# An antibody Fv on the copper-exporting P-type ATPase A

The surface this binder covers consists of one face of a helix, the strand beside it and the end of a second helix. It belongs to a small domain of the bacterial copper-exporting P-type ATPase A. Nothing here comes from experiment: structures and binding effects alike are computational predictions.

Target sequence: MLKLKVEGMTCNHCVMAVKKALSRGPGVERAEVSLERGEALVEGNADPKALIQAVEAEGYRAEVLA

Starting Fv: VH: QVQLVQSGAEVKKPGSSVKVSCKASGGTERLKDVSWVRQAPGQGLEWMGWIFPSDGLTNYAQKFQGRVIITADESSNTAYMELNSLKSEDTAVYYCAKEGKDDSGPSYLGATLPLGIWGQGTMVTVSS VL: DIVLTQTPLSLPVSLGDQASISCRSSQSLLGPNGITYLHWYLQKPGQSPKLLIYKVSNRVSGVPDRFSGSGSGTDFTLKISRVEAEDLGVYFCSQESGGIDYTFGAGTKLELK

This is the structural model for those sequences.
Amino acid sequence: MLKLKVEGMTCNHCVMAVKKALSRGPGVERAEVSLERGEALVEGNADPKALIQAVEAEGYRAEVLA
Amino acid sequence: QVQLVQSGAEVKKPGSSVKVSCKASGGTERLKDVSWVRQAPGQGLEWMGWIFPSDGLTNYAQKFQGRVIITADESSNTAYMELNSLKSEDTAVYYCAKEGKDDSGPSYLGATLPLGIWGQGTMVTVSS
Amino acid sequence: DIVLTQTPLSLPVSLGDQASISCRSSQSLLGPNGITYLHWYLQKPGQSPKLLIYKVSNRVSGVPDRFSGSGSGTDFTLKISRVEAEDLGVYFCSQESGGIDYTFGAGTKLELK
């Protein structure tokens, strides 16, 4: 399980864009996105760099937590 | 093998509402996404919107904003589409669809198939 | 709003013909991640649509290799090298910009002359 900090999400459409971007990542089985925490939880065997790039392609910023 | 089973055909009067259900069965996986797509007789496909049932997030096509409500009950693995203020133009087959997974061949994780699993469709007829 | 324009809308063929269907997008479908979310579906009479090709050129397992998809940017093509009776029906292209929404082309009916 991988946790990302996601900055710039201000509404449900932002969350949906991030959730879709992560869910399509190679090796991703499930992605949960929290607007309140500004975080995403990603299940599966995915490359964190690829996930960050996918989120940033939607106009948000991301970094791996811990 | 996941299957999407939809509720039966409906006949409605103009101005009324319809609510179509879409239940996932035959697998262990919870619904992660459900889209609704309609097709008027002899016409093409129109995407209406989608939902992520785990948190209730929705996105609607602009054409249907204000008339469509997509909901889900995660405990019953069922999604719903409600269309309000029906007009004769809303006569169509309504489909639910979700992402599929192509796990044949050498891929260990399988490829995500956009709208790879479709329900059987629900005919909604709006007539006075 | 992305509009997909399919041509032709009707494509009469004889069995064994090559068939070619065009899908043109009102704007580029190439995402910043290098992925193009352009897909092809076949709907046979009385059936739900069925995905044939995803991300321009990837055949779903079980789809015959006589089907091929190609294209980039705004112009995409589905080809059938030798049409068989089971290939008859309506073909739709679709796109999903960033996974937020979907649009479909109007469809191309592949039918016997």

Binder residues carry H: for the heavy chain or L: for the light chain, while target residues have no prefix. Numbering is sequential along each chain. Each design is made from, and compared with, the best one so far, called the template. The first template is the starting Fv, which the model cannot place on the target with confidence.

## The light-chain loops and CDR-H1

With L:G98K in place in CDR-L3, the target is predicted to be engaged better than by the template. The Fv now has a defined pose, yet the lysine only grazes A17, so its contacts do not explain the gain. Replacing a flexible glycine may help settle the loop. This design becomes the template.

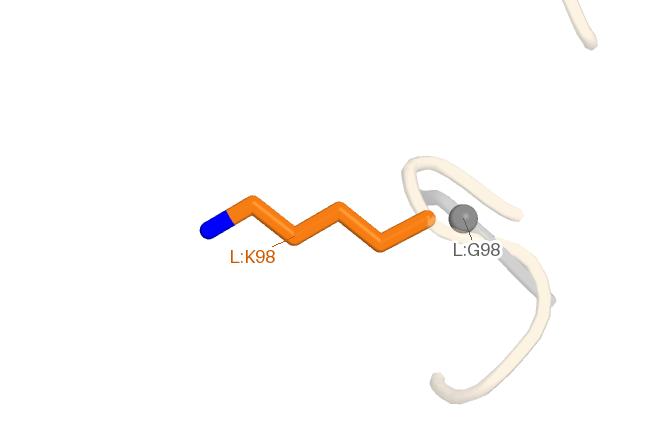
L:G98K, with the old binder laid onto the new pose and no target residue near enough to draw; close-ups show old side chains in gray, new ones in orange and target residues in blue. Throughout, dashed lines are the polar contacts of just the one model drawn; only those that persist from model to model count as bonds in the text.

Predicted binding by the design combining H:K32W in CDR-H1 with H:Y108M in CDR-H3 trails that of the template. H:K32 had hydrogen-bonded to the backbone of S23 and V28, whereas H:Y108 had no lasting contact. The variant cannot be placed reliably. Losing the lysine, whose amine suits backbone carbonyls near a helix end, is the likelier cause, though it is not tested alone. Neither replacement is kept.

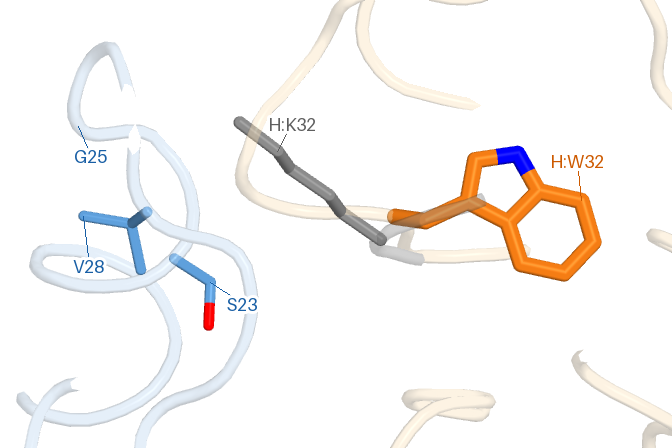
H:K32W near S23, G25 and V28, with the variant laid onto the earlier design's pose.

For L:Y37N in CDR-L1, the model expects binding to hold. The tyrosine had donated a hydrogen bond to E58, and the shorter asparagine makes no steady contact with the target. That bond therefore appears dispensable. With nothing gained, the template stays.

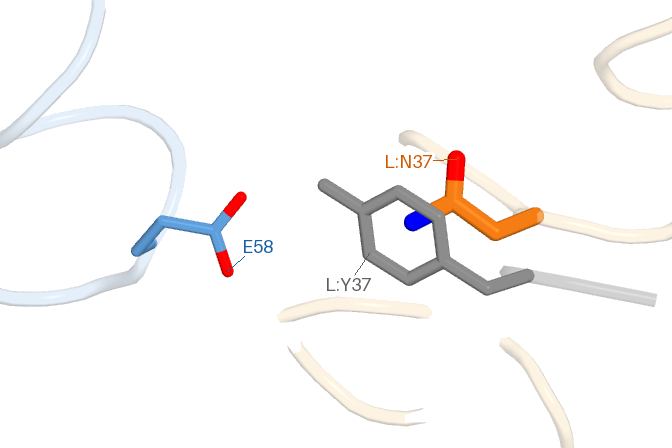
L:Y37N beside target residue E58.

The next design takes H:K32Q and the CDR-L1 replacement L:N33L, and is predicted to be the weaker binder. Glutamine removes the charge from the side chain that reached the S23 and V28 backbone. Leucine cannot make the hydrogen bond that L:N33 formed with the backbone of A57, a residue it also rested against. The pose again becomes uncertain, and either loss could be responsible. Both replacements are dropped.

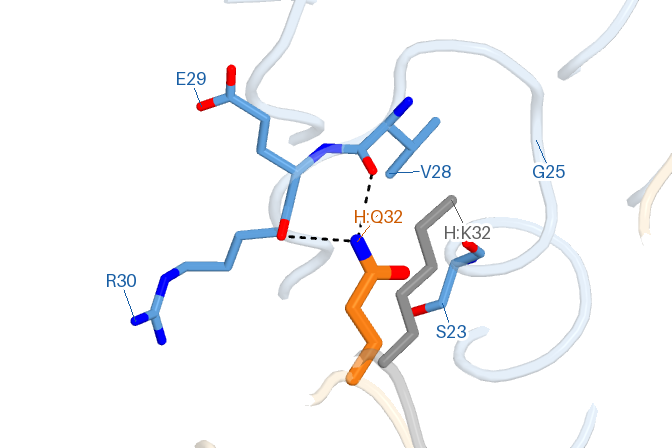
H:K32Q with S23, G25, V28, E29 and R30.

## CDR-H2 and CDR-H3 across the helix and strand

In the modelled complex, the H:F52M design, altered in CDR-H2, binds less favorably than the template. Phenylalanine lay against K19, K20 and S23, and methionine keeps only the lysines. H:L57 also leaves K19, while H:Y108 picks up A50. A flat, rigid ring probably covers the hydrocarbon stems of these lysines better than a flexible chain does. H:F52 stays.

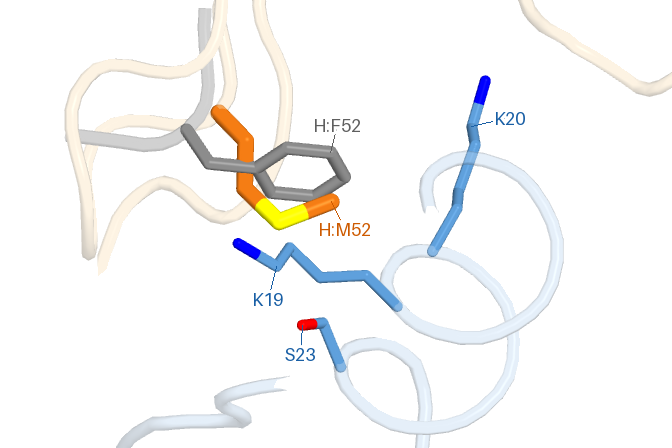
H:F52M against K19, K20 and S23.

With H:L109P in CDR-H3 and L:Y37D in place, the target is expected to be engaged about as well as by the template. The leucine's packing against P26 and the tyrosine's hydrogen bond to E58 both disappear, and neither new residue holds a contact. Meanwhile L:Y102 gains a hydrogen bond to R24. Either the lost contacts matter little or this bond offsets them. The template is unchanged.

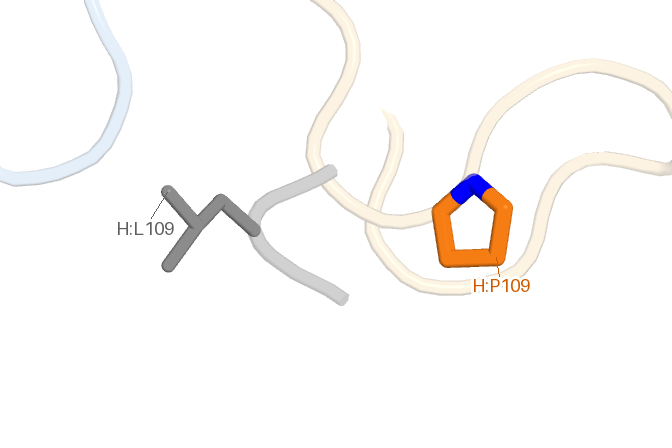
H:L109P, with the old binder laid onto the new pose and no target residue close enough to draw.

Computed binding by the design with H:S54Y in CDR-H2 and H:G110E in CDR-H3 far surpasses that of the template. Serine reached only R30, through packing and a hydrogen bond from its own backbone. Tyrosine spans helix and strand, lying against K19, R30 and A31 and hydrogen-bonding to K19 and the A31 backbone. Elsewhere, H:W50 gains K20, L:Y102 bonds to R24 and H:L57 leaves M16.

Position H:110 has no steady contact before or after, so the tyrosine is the more plausible source of the gain, although the pair is not separated. Both enter the template.

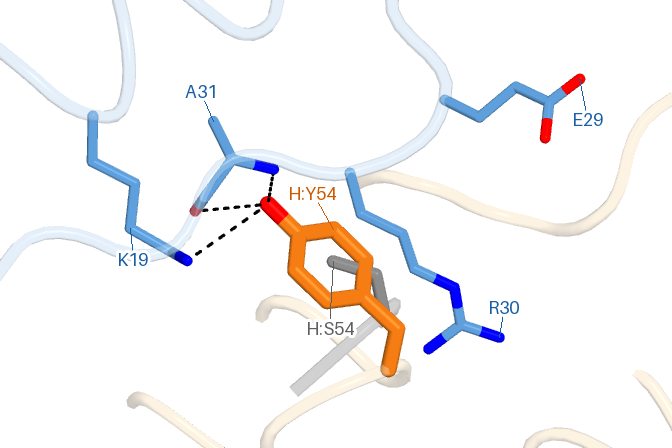
H:S54Y among K19, E29, R30 and A31.

For H:Y54W together with H:L57E, both in CDR-H2, the model expects binding to fall steeply. Tryptophan lies along S23, E29, R30 and A31 and bonds to R30 through its backbone, but lacks the tyrosine's hydrogen bonds. Position H:57 moves from K19 to M16. Packing is also lost between H:K32 and E29, H:W50 and K20, and H:N59 and M16. This suggests a disturbance across the heavy-chain face, and neither replacement is kept.

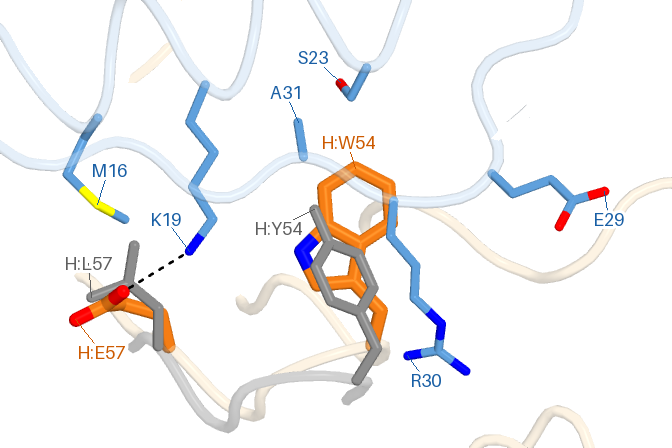
H:Y54W and H:L57E with M16, K19, S23 and the strand from E29 to A31.

A design with H:Y108P in CDR-H3 and L:P32S in CDR-L1 is predicted to be a stronger binder than the template. Position H:108 has no steady contact in either form. L:P32 brushed A57, E58 and G59, and serine brushes just A57 and E58. The packing of H:Y54 shifts from K19 to E32, with its hydrogen bonds intact. These contacts do not explain the gain, which may come from altered loop shape as one proline is added and another removed. Both replacements are carried forward.

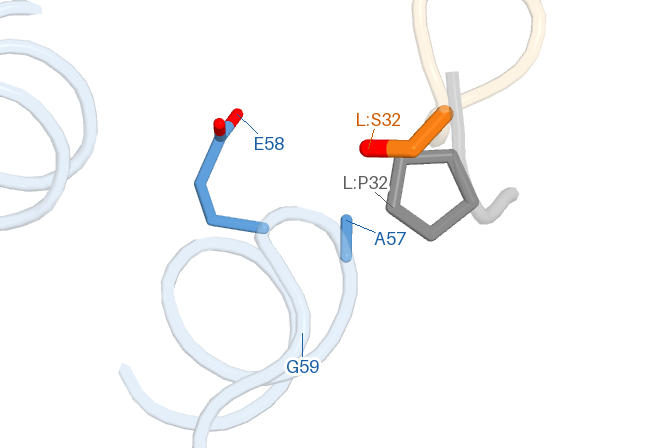
L:P32S near A57, E58 and G59.

## The tip of CDR-H2

In the modelled complex, the design pairing H:P53F with H:Y54W in CDR-H2 binds far less favorably than the template. Neither proline nor phenylalanine at H:53 holds a target contact. Tryptophan again lies along S23 and the strand, exchanging the tyrosine's hydrogen bonds for a backbone bond to R30. H:K32 loses E29 and H:W50 loses K20. New packing of H:L57 on M16 and L:K98 on A17 apparently cannot compensate, nor can the separation of H:R30 from the like-charged target R30. The template stays.

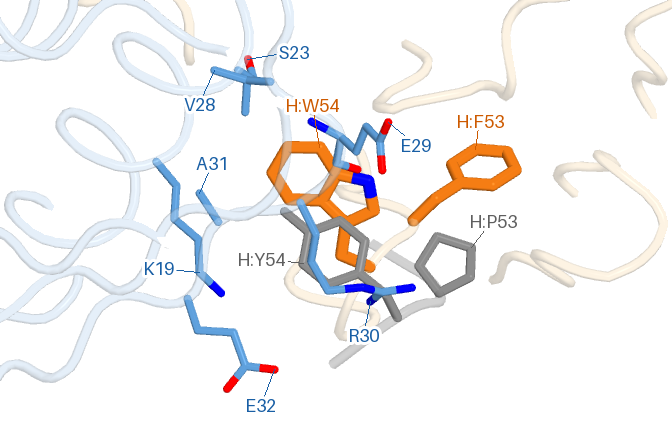
H:Y54W and H:P53F with K19, S23 and the stretch from V28 to E32.

With H:Y54W and H:L57E placed in this newer template, the target is predicted to be engaged much less well. This time tryptophan packs against K19, R30 and A31 and retains the bond to the A31 backbone, but not the one to K19. The glutamate touches M16 and forms a salt bridge with K19. Across the interface, L:K98 loses the packing and salt bridge it makes with E58 in the template. The pair is again set aside.

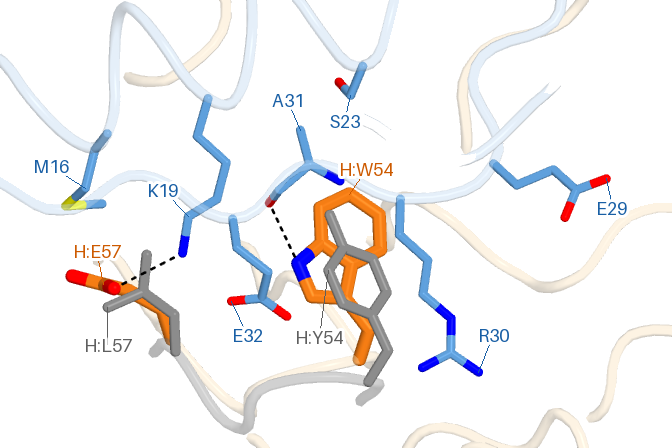
H:Y54W and H:L57E with M16, K19, S23 and the strand from E29 to E32.

Predicted binding by the design with H:Y54W and the CDR-H3 replacement H:G116A falls far behind that of the template. Position H:116 has no steady contact as glycine or alanine. Tryptophan rests only on K19 and R30, without hydrogen bonds, while H:W50 parts from K20 and L:K98 from E58. The contacts point toward the tryptophan, though an indirect effect of the alanine is possible. Neither is kept.

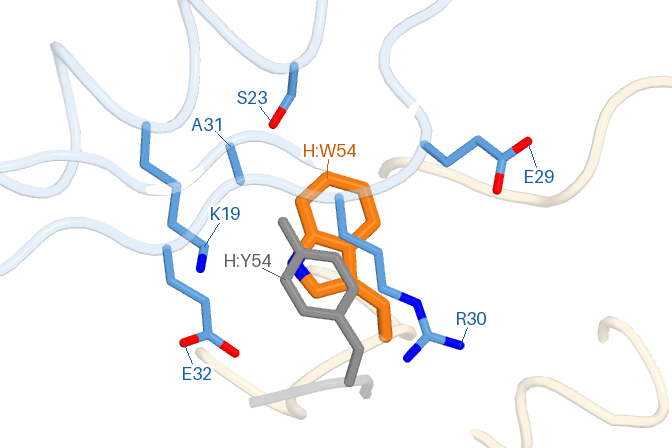
H:Y54W with K19, S23 and residues E29 to E32.

For H:Y54W alone, the model expects binding to drop sharply, so this replacement is enough to cause a large loss. The indole packs against K19, E29, R30 and A31 but makes none of the tyrosine's hydrogen bonds, and H:W50 loses K20. Tyrosine's hydroxyl can both donate and accept, whereas the indole NH can only donate and so cannot bond to a lysine amine. That difference probably matters, since every tryptophan design so far lacks the K19 bond. H:Y54 stays.

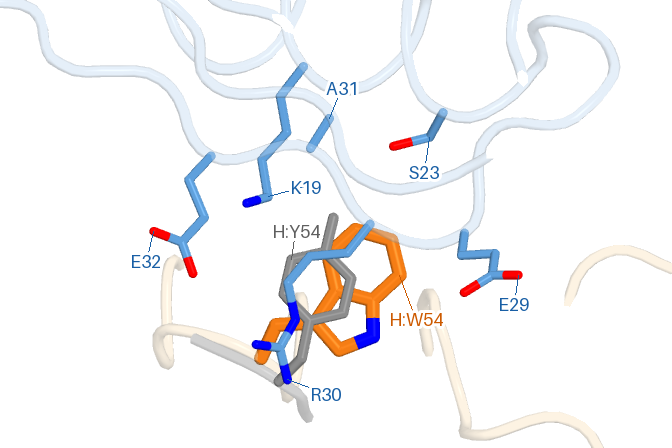
The single replacement H:Y54W beside K19, S23 and residues E29 to E32.

## Around K19, K20 and R24

The L:Y102Q design, altered in CDR-L3, is predicted to be a much weaker binder than the template. Here the tyrosine only skims K20 and R24, and glutamine skims K20 alone. Such light contacts hardly account for the loss. L:K98 also loses its salt bridge with E58, so the ring may support the shape of the loop. The tyrosine is retained.

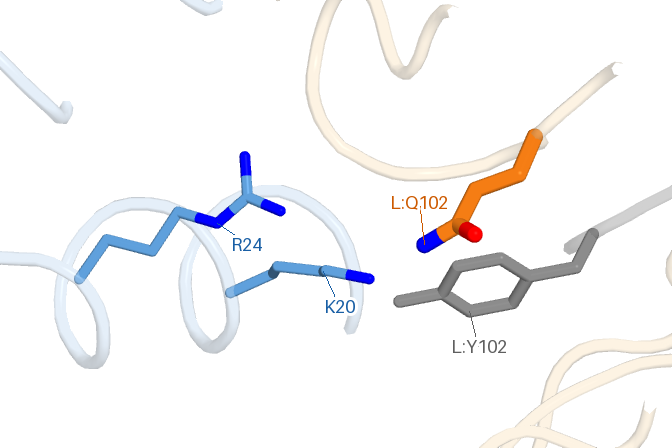
L:Y102Q near K20 and R24.

In the modelled complex, the design with H:L57E alone binds much less favorably than the template. Leucine lay against K19, whereas glutamate touches M16 and forms a salt bridge with K19. The pose shifts: H:Y54 still meets K19 but trades its hydrogen bond there for one to S23, and H:K32 leaves E29. An extra acid near H:D55, which already pairs with K19, may upset the arrangement around this lysine. A new salt bridge need not improve an interface, and H:L57 stays.

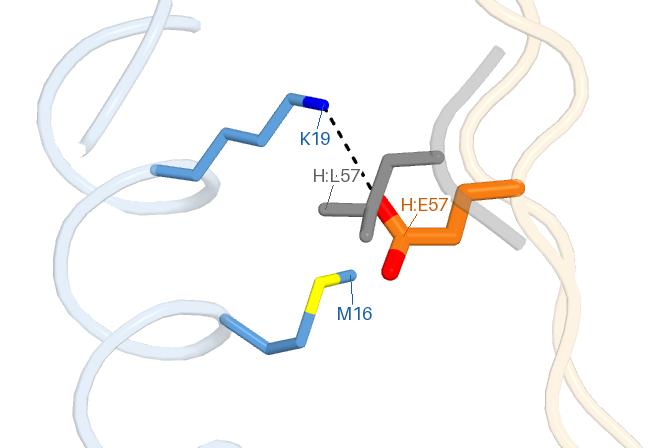
H:L57E beside M16 and K19.

With H:E99Q in place in CDR-H3, the target is expected to be engaged far less well than by the template. Glutamate formed salt bridges with K20 and R24, while glutamine keeps only the packing against R24. The pose moves, and H:Y54 slips from A31 and E32 toward K19 and S23. Because the two side chains are nearly the same shape, the negative charge is very likely what matters. The template keeps H:E99.

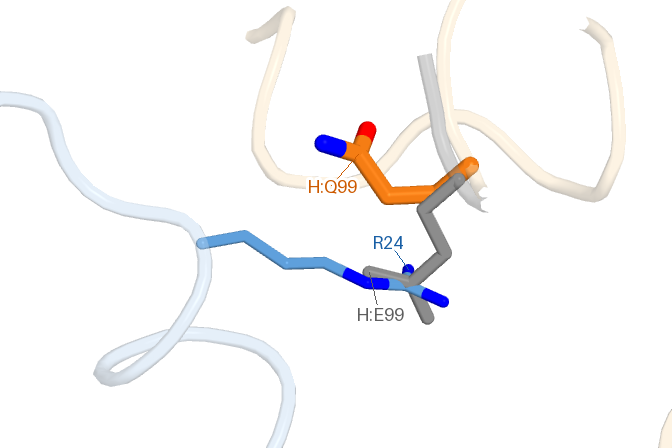
H:E99Q beside R24, with the old binder laid onto the new pose.

Computed binding by the design joining H:L57E with L:I100V in CDR-L3 lags far behind that of the template. The glutamate again pairs with K19, and H:Y54 again bonds to S23 instead, also losing its packing on A31. Isoleucine covered M16 and A17, while the smaller valine touches H13 and A17. Since H:L57E alone gives a large predicted loss, the valine's own effect cannot be judged. Both are dropped.

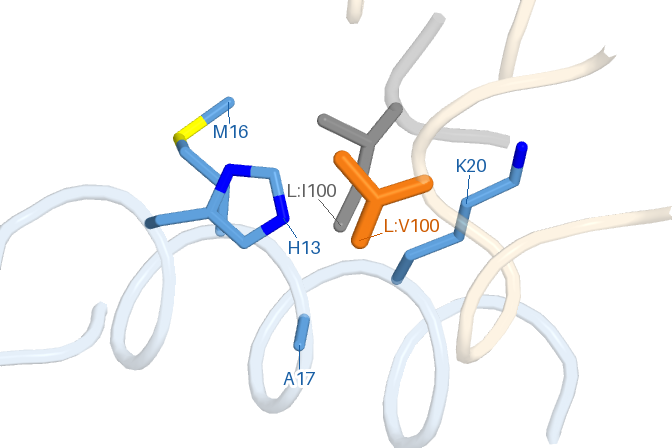
L:I100V among H13, M16, A17 and K20.

For H:Y54W with L:Y37I in CDR-L1, the model expects binding to fall a long way. Tryptophan packs against K19, R30 and A31 without hydrogen bonds. L:Y37 only grazes R24 in this template, and isoleucine makes no steady contact. H:W50 loses K20 and L:K98 loses E58, although H:L57 gains M16. The tryptophan could account for the result by itself, and the template stands.

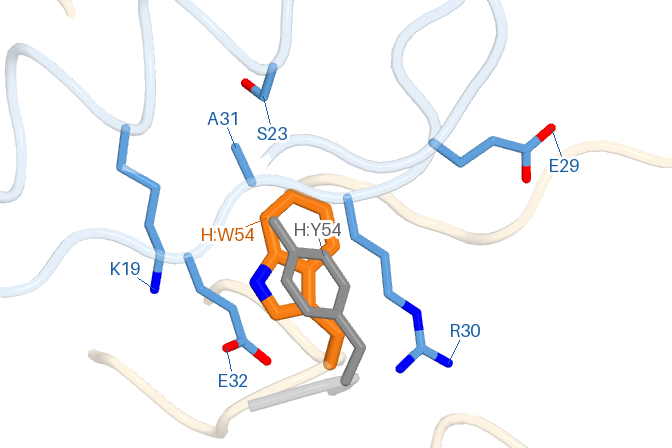
H:Y54W in the design with L:Y37I, shown with K19, S23 and residues E29 to E32.

## The whole interface

The best design carries H:S54Y, H:Y108P, H:G110E, L:P32S and L:G98K. It is predicted to bind far better than the starting Fv, with moderate confidence in the modelled interface.

Final sequence: VH: QVQLVQSGAEVKKPGSSVKVSCKASGGTERLKDVSWVRQAPGQGLEWMGWIFPYDGLTNYAQKFQGRVIITADESSNTAYMELNSLKSEDTAVYYCAKEGKDDSGPSPLEATLPLGIWGQGTMVTVSS VL: DIVLTQTPLSLPVSLGDQASISCRSSQSLLGSNGITYLHWYLQKPGQSPKLLIYKVSNRVSGVPDRFSGSGSGTDFTLKISRVEAEDLGVYFCSQESKGIDYTFGAGTKLELK

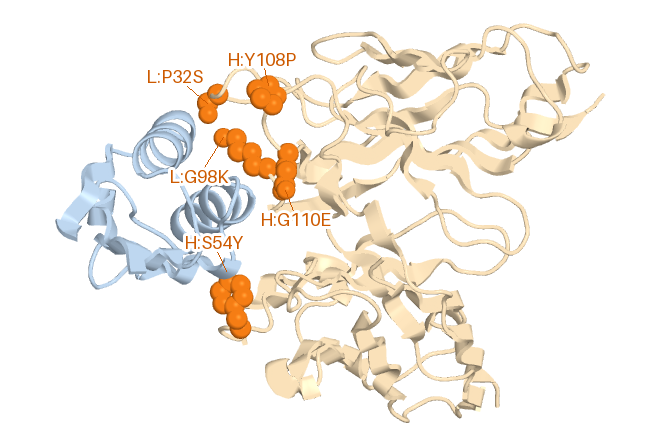
The final complex, with the target in pale blue, the binder in pale orange and side chains that differ from the start as orange spheres.

The predictions favor a binder that meets both the charged tips and the hydrocarbon stems of K19, K20 and R24. They favor an acid at H:99 for K20 and R24, an aromatic ring at H:52 over the lysines, and leucine at H:57 against K19. At H:54 they favor tyrosine, which links K19 to the strand at R30, A31 and E32.

At the edges, the models favor lysine at L:98, which ends up paired with E58, and tyrosine at L:102, perhaps as loop support. H:K32 against the S23 and V28 backbone and L:N33 beside A57 and E58 also look worth keeping, though neither is tested alone. H:D55, H:E74 and L:E96 pair with K19, R30 and R24 respectively, and H:W50 and L:I100 cover M16, but their individual worth is unknown. L:37 and H:109 appear more tolerant of change.

The predictions argue against tryptophan at H:54, methionine at H:52, glutamine at H:99 or L:102, and glutamate at H:57. On this positively charged helix, they favor acids only where these leave the neighboring packing and hydrogen bonds intact.